The binder covers a patch of helices and adjoining loops on a helix-turn-helix transcriptional regulator from Gammaproteobacteria, where hydrophobic side chains lie among polar and charged ones. It is a 126-residue nanobody, and both chains are numbered sequentially, without an antibody numbering scheme. Every structure and outcome here is a computed prediction, not a laboratory result.

Target sequence: MLTPLRKLREQQKVTINELSQAVGIDVGNLSRIERGLQRASFERAQRIADFFSKKISVMEIIYPEHRQ

Starting nanobody: QVQLVESGGGLVQAGGSLRLSCAASGLTSSLKTMAWFRRAPGKEREFVAAIIFAISRTYYADSVKGRFTISRDHAKNTVSLQMNSLRPEDTAVYYCAASRENLLREAGRAELYDYWGQGTRVTVSA

In silico complex, binder last:
């Protein structure tokens, strides 16, 4: 599934390794989160949303299947 | 708050090089993006280059790609602009700018920058 997070990351041309470094989430977990295969914790979702200057909400990261 | 001080401007012949520096002081730990803009006489301010600290990603205006390089010195809270192969069209006042946000692909939008230096003059003679 192409999640809102995956779409935003690719639109901004940020690599998954760069995002992993910036938010302190390992590449494996981040990959599964952005593919919709793993639920992000609130804390992880907040770090991701903060990196993107709130252009994506915590809820869009945790629940990508809702109103993508 | 945050103060930005540019240095390194001057007079140089076409084809030459200059290195500009921007020193940030104050509450600098919150800064996430730093950039250079320039204003030529009688023209509007234009984007030159930016760096996103968290990922070391750089952005350049098309007019300077391949000639200018933006870089950061973590130890000194400074950002530099190496300007090579200078042309008379590069004559301008160069301004350092900083933002508290990861501007990413919006780094060229001057209105998104919170802090500005006073500028340093660069003159490129034919």
């Amino acid at each position: 599934m192409l999640t809102p997070l995956r779409k935003l990351r690719e639109q901004q041309k940020v690599t998954i390794n760069e995002l992993s470094q910036a938010v302190g989430i390992d590449v494996g977990n981040l990959s599964r989160i952005e593919r919709g295969l793993q639920r992000a914790s609130f804390e992880r979702a907040q770090r991701i949303a903060d990196f993107f200057s709130k252009k994506i909400s915590v809820m869009e990261i945790i629940y990508p299947e809702h109103r993508q | 708050q945050v103060q930005l001080v540019e240095s390194g401007g001057g007079l140089v012949q076409a084809g030459g090089s200059l290195r500009l520096s921007c020193a940030a002081s104050g509450l600098t730990s919150s800064l996430k993006t730093m950039a250079w803009f320039r204003r030529a006489p009688g023209k509007e301010r234009e984007f030159v280059a930016a760096i996103i600290f968290a990922i070391s990603r750089t952005y350049y205006a098309d007019s300077v790609k391949g000639r200018f390089t933006i870089s950061r010195d973590h130890a000194k809270n400074t950002v530099s602009l190496q300007m090579n192969s200078l042309r008379p069209e590069d004559t301008a006042v160069y301004y350092c700018a900083a933002s508290r946000e990861n501007l990413l692909r919006e780094a060229g939008r001057a209105e998104l920058y919170d802090y500005w230096g006073q500028g340093t003059r660069v003159t490129v003679s034919a």

The starting design meets the target mainly through I55 and R57 in CDR2, and E101, N102, L104, R105 and E106 in CDR3. Each candidate makes one swap in the working design, meaning the best design so far.

## Candidate 1: L104Q

Relative to the starting design, L104Q makes the nanobody a far poorer predicted binder. This CDR3 leucine rests against the target's Q12, V14, F51 and F52, a largely hydrophobic cluster. With glutamine, the nanobody cannot be placed reliably on the target. A polar amide is probably costly to bury there.

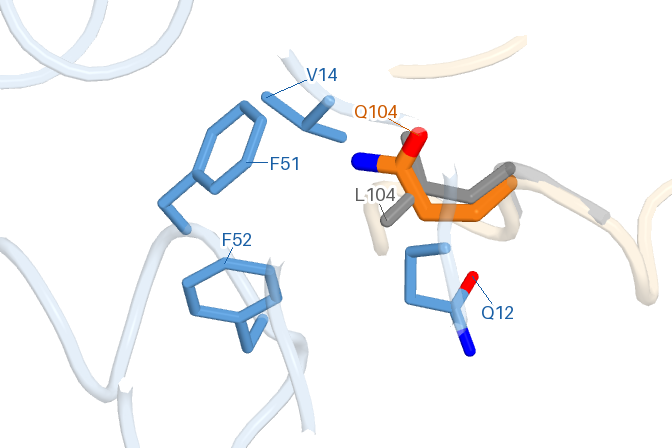
Binder swap L104Q, with the old side chain in gray, the new one in orange and target residues Q12, V14, F51 and F52 in blue. Each close-up shows one of several predicted models, with close polar atoms joined by dashes; only those that persist from model to model count as bonds in the text.

## Candidate 2: R105L

R105L, in CDR3, is predicted to stabilize the complex. Arginine lies against target Q12 and K13 and hydrogen-bonds to Q12 through its backbone, but it also brings a positive charge close to that of K13. Leucine keeps only the packing against Q12 in this model, so relief of charge repulsion is a plausible source of the gain. R105L enters the working design.

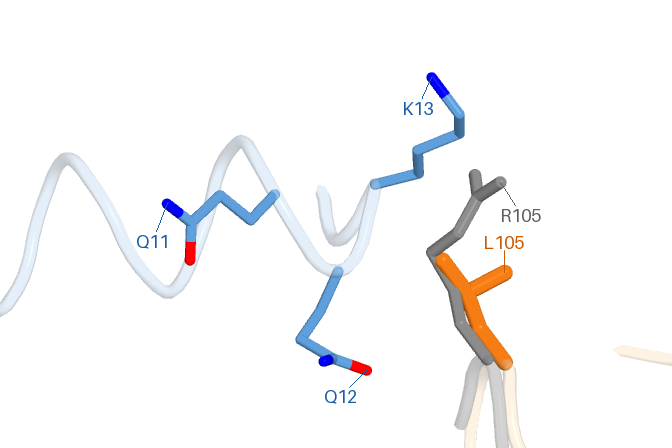
R105L beside target Q11, Q12 and K13.

## Candidate 3: N102L

Predicted binding under N102L is severely impaired. The CDR3 asparagine both leans on target F51 and hydrogen-bonds to its backbone. Leucine is similar in size, but its side chain cannot form that bond, which may be why no dependable binding arrangement emerges.

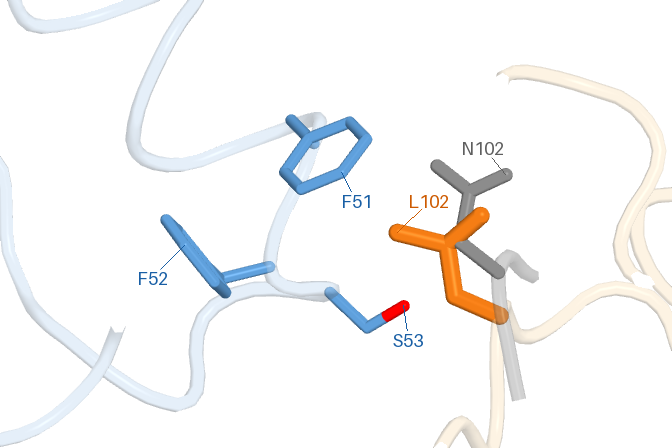
N102L with target F51, F52 and S53.

## Candidate 4: R57K

R57K, in CDR2, makes the nanobody a better predicted binder than the working design. Arginine and lysine both hydrogen-bond to the backbone of target K13 and form a salt bridge with target E18, so the contacts do not explain the gain.

The working design now carries R105L and R57K. In its model, binder L105 has the backbone hydrogen bond to target Q12 and lies against both Q12 and K13.

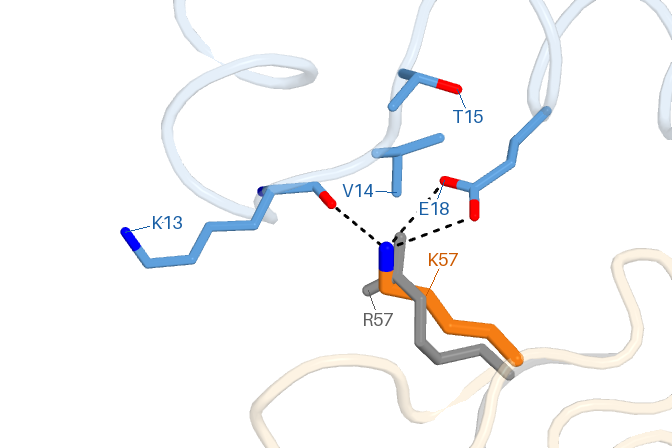
R57K near target K13, V14, T15 and E18.

## Candidate 5: N102F

N102F greatly destabilizes the modelled complex. Phenylalanine still contacts target F51 but gives up the hydrogen bond to its backbone. Binder I55 also loses its packing against F51, as does binder E101 against target S53. Pairing aromatic residues apparently cannot replace the polar contact, and the bulk may disturb the neighbours.

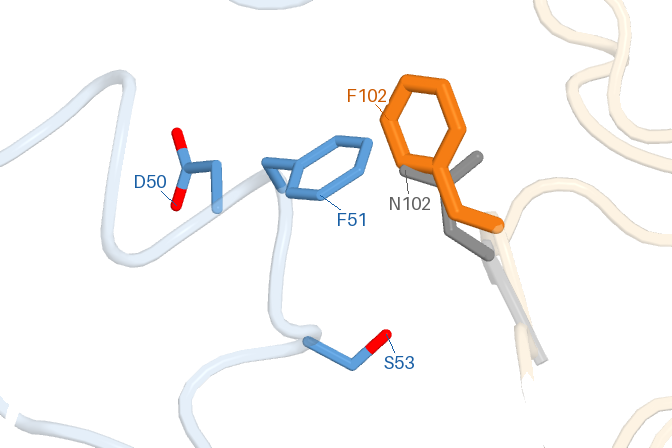
N102F beside target D50, F51 and S53.

## Candidate 6: K57Y

Binding is expected to suffer badly under K57Y. Lysine links the backbone of target K13 with the carboxylate of target E18, whereas the tyrosine variant finds no convincing position on the target. Since lysine and arginine both support these contacts, the likely requirement is a positive charge on a flexible side chain.

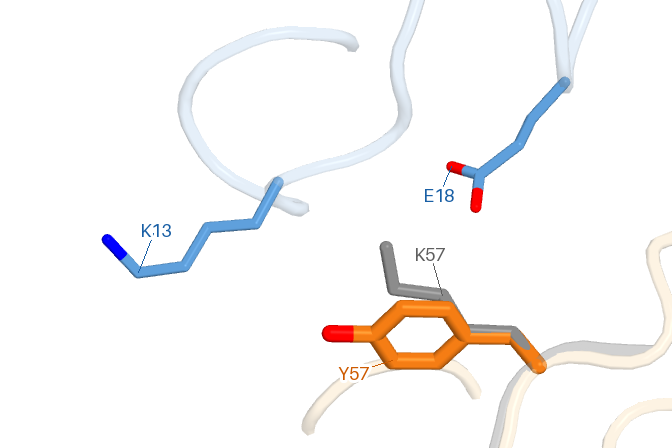
K57Y laid onto the earlier design's pose, with target K13 and E18.

## Candidate 7: L104M

Compared with the working design, L104M gives a much poorer predicted binder. Methionine keeps leucine's contacts with target V14 and F51 but loses those with Q12 and F52, and binder L105 loses its backbone hydrogen bond to Q12. Hydrophobicity alone seems insufficient here, with leucine's branched shape fitting the cluster more fully.

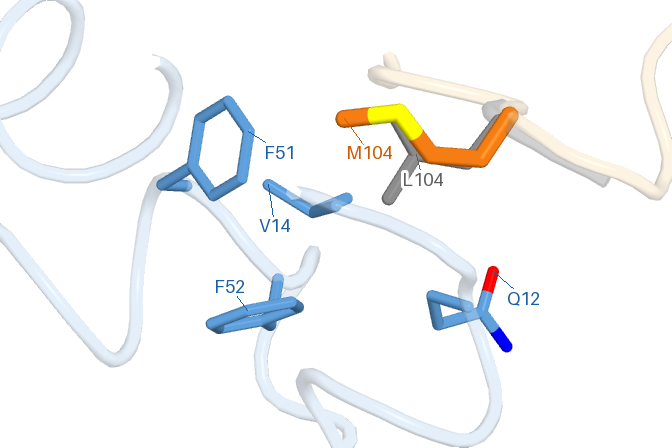
L104M among target Q12, V14, F51 and F52.

## Candidate 8: E106P

E106P is predicted to destabilize the complex sharply. The CDR3 glutamate forms a salt bridge with target K55, while proline only grazes target Q12 and K55. Proline both removes the charge and restricts the backbone, and this swap cannot separate the two effects.

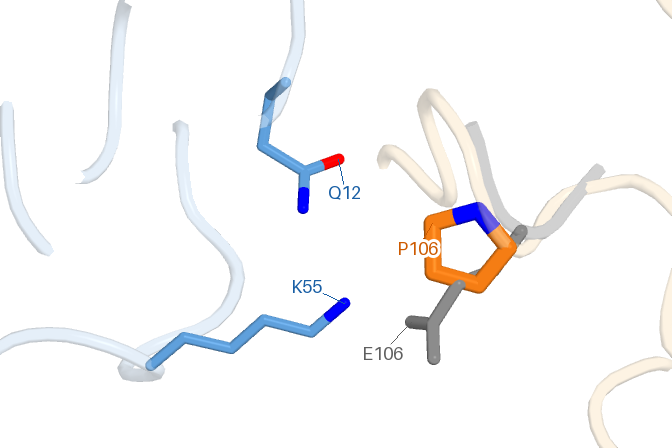
E106P near target Q12 and K55.

## Candidate 9: N102V

Modelled binding is heavily impaired by N102V. Valine stays against target F51 and gains a hydrogen bond from its own backbone to target S53, but asparagine's bond to the F51 backbone is gone. Binder L105 also loses its packing against target K13. The new bond appears to be poor compensation.

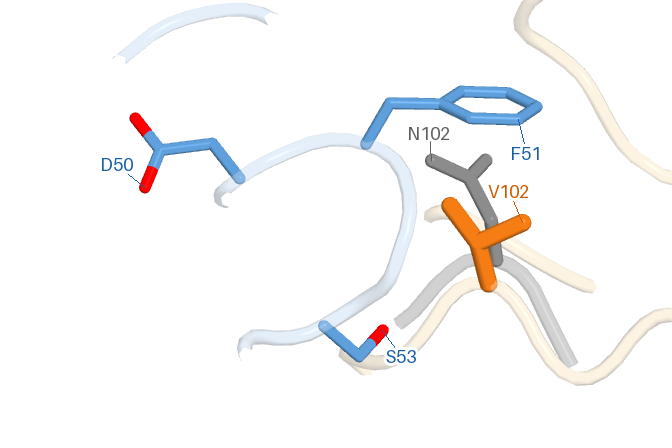
N102V with target D50, F51 and S53.

## Candidate 10: L105I

L105I yields a predicted binder roughly equivalent to the working design. Isoleucine lies against target Q12 and K13 as leucine does, though without the backbone hydrogen bond to Q12. Either aliphatic isomer seems to suit this surface, and that bond may be dispensable. The working design keeps leucine.

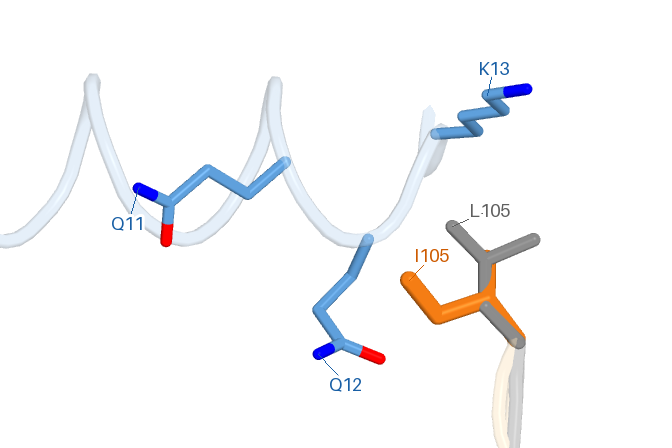
L105I beside target Q11, Q12 and K13.

## Candidate 11: K32F

K32F, in CDR1, destabilizes the computed complex. Lysine only brushes target D50, and phenylalanine makes no consistent contact with the target. Binder E101 meanwhile loses its hydrogen bond to target S53. The lysine may help indirectly, through attraction to D50 or by supporting the conformation of CDR3.

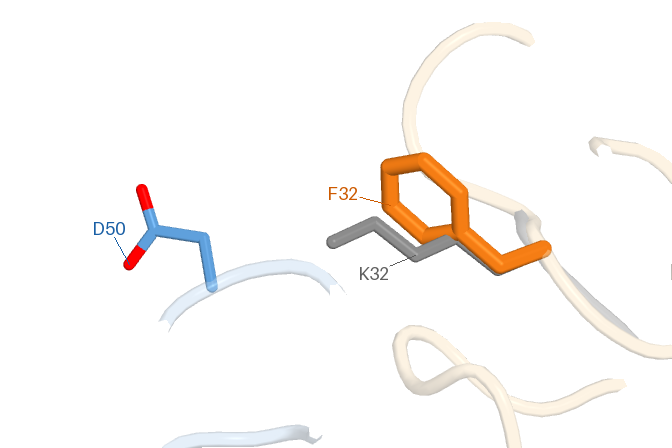
K32F shown with target D50.

## Candidate 12: L105S

Predicted binding is much weaker under L105S. Serine retains the backbone hydrogen bond and packing with target Q12 and adds another hydrogen bond to it, but no longer lies against target K13. Covering the nonpolar stems of these target side chains may be worth more than an extra polar bond.

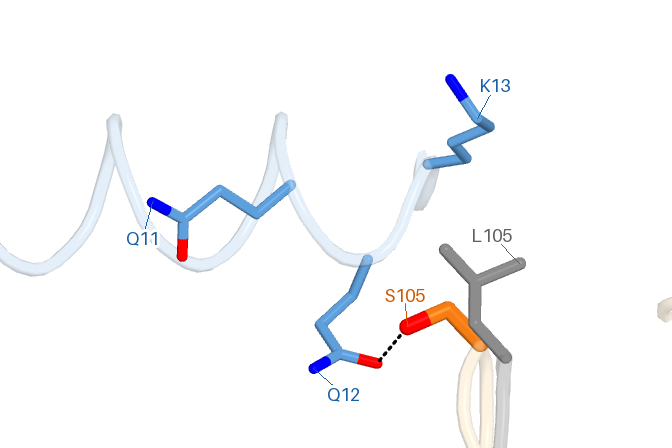
L105S with target Q11, Q12 and K13.

## Candidate 13: L104R

Against the working design, L104R makes a far poorer predicted binder. Leucine's fit among target Q12, V14, F51 and F52 gives way to a complex too uncertain to interpret. Arginine is probably too long and too polar for a site that also disfavors glutamine and methionine.

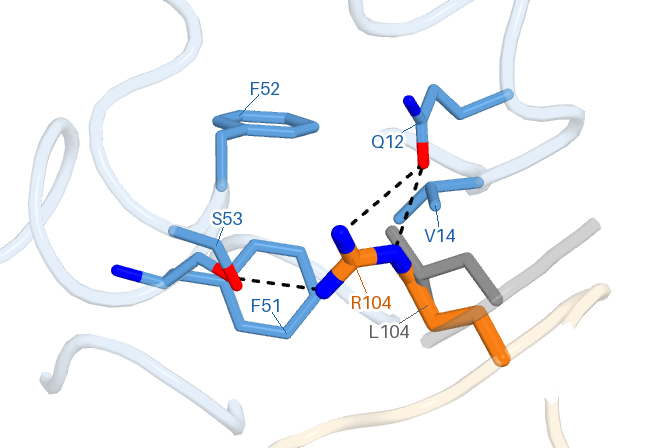
L104R with target Q12, V14, F51, F52 and S53.

## Candidate 14: I55L

I55L, in CDR2, is expected to destabilize the complex. Isoleucine sits against target E18, A22 and F51. Leucine keeps E18 and F51 but trades A22 for target V14. Moving the branch point seems to redirect the side chain into a less favorable fit.

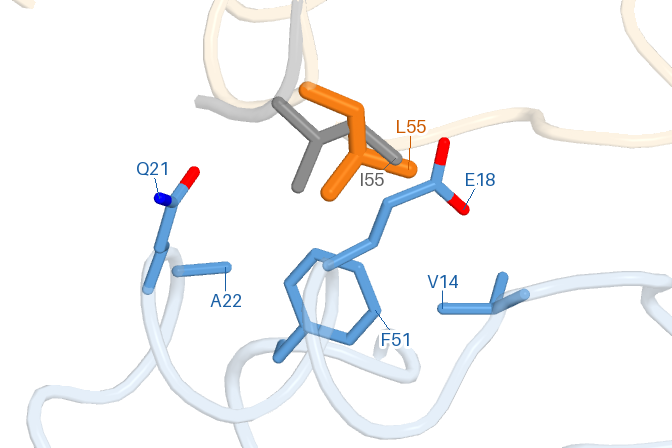
I55L among target V14, E18, Q21, A22 and F51.

## Candidate 15: L105F

Computed binding is strongly impaired under L105F. Phenylalanine reproduces leucine's backbone hydrogen bond to target Q12 and its packing against Q12 and K13, so the contacts leave the loss unexplained. A large, rigid ring may fit less comfortably than leucine or isoleucine.

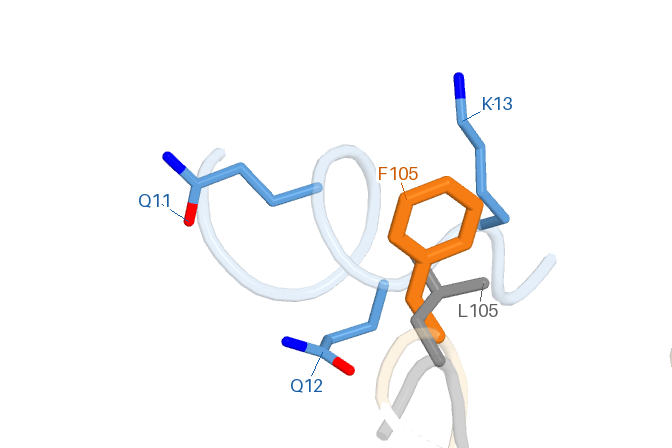
L105F beside target Q11, Q12 and K13.

## Candidate 16: I55A

I55A makes the nanobody a poorer predicted binder than the working design. Alanine still touches target E18 but falls short of A22 and F51, and binder L105 loses its backbone hydrogen bond to target Q12. Together with I55L, this suggests that both size and shape matter at this position.

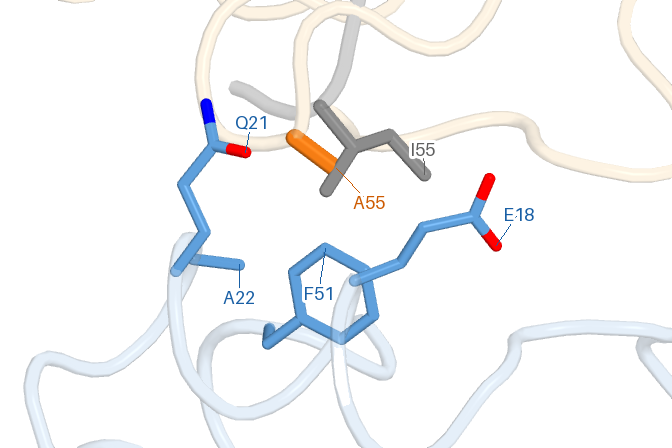
I55A near target E18, Q21, A22 and F51.

## Candidate 17: N102R

N102R severely destabilizes the predicted complex. Arginine preserves both the packing against target F51 and the hydrogen bond to its backbone, and adds a bond from its own backbone to target S53. However, binder E101 loses its hydrogen bond to S53, and binder L104 its contact with F51. Given the leucine, phenylalanine and valine results, the position seems to need a hydrogen-bonding side chain compact enough to leave its neighbours in place.

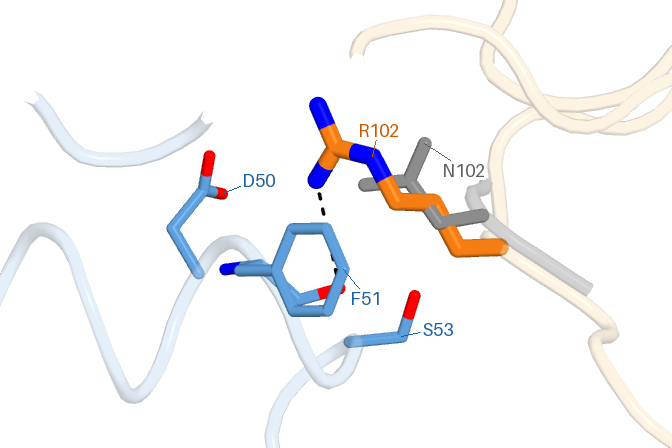
N102R beside target D50, F51 and S53.

## Candidate 18: E106D

Predicted binding is essentially preserved under E106D. Aspartate forms a salt bridge with target K55 just as glutamate does, suggesting that the negative charge matters more than the exact reach. The working design keeps glutamate.

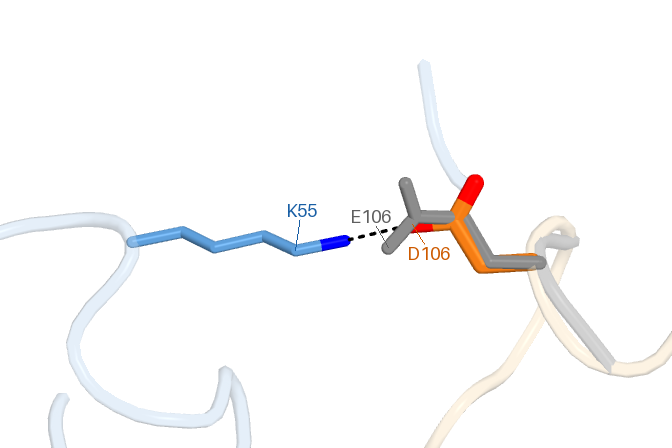
E106D with target K55.

## The resulting design

The best design carries R57K and R105L, and is predicted to bind far better than the starting nanobody. Its interface is modelled with confidence and also includes a hydrogen bond from the backbone of binder A54 to target Q21.

Final nanobody: QVQLVESGGGLVQAGGSLRLSCAASGLTSSLKTMAWFRRAPGKEREFVAAIIFAISKTYYADSVKGRFTISRDHAKNTVSLQMNSLRPEDTAVYYCAASRENLLLEAGRAELYDYWGQGTRVTVSA

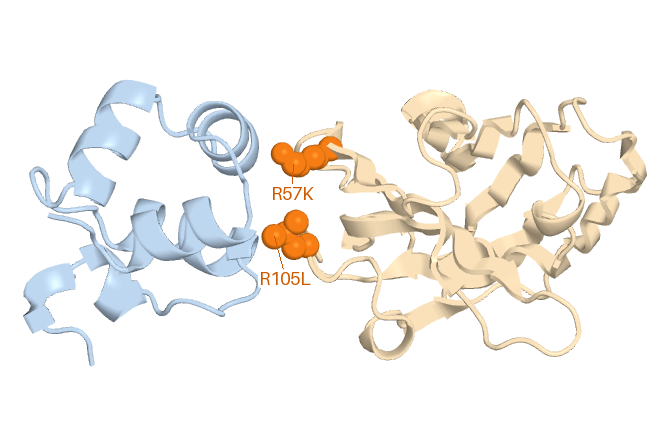
The whole final complex, with the target in pale blue, the binder in pale orange and the changed side chains, K57 and L105, as orange spheres.

## What this target wants from a binder

The predictions favor a closely fitted core in CDR3. Binder position 104 does best with leucine against target Q12, V14, F51 and F52, and position 102 with asparagine bonding to the F51 backbone. Every replacement tried at either position brings a large predicted loss. In CDR2, position 55 prefers isoleucine to leucine or alanine for covering target E18, A22 and F51.

Around that core, the models favor matching the target's charges. Binder position 57 wants a positive side chain facing target E18, preferably lysine, and position 106 takes either acidic residue opposite target K55. At position 105, beside target K13, neutral leucine or isoleucine is favored over arginine. Binder K32 appears worth keeping despite its marginal contact, while binder E101 bonds to target S53 but remains untested.

The predictions argue against polar residues or methionine at 104, hydrophobic or long residues at 102, serine at 105, proline at 106, and the aromatic swaps tried at 32, 57, 102 and 105. They also counsel against judging a swap by a gained hydrogen bond when it costs packing nearby.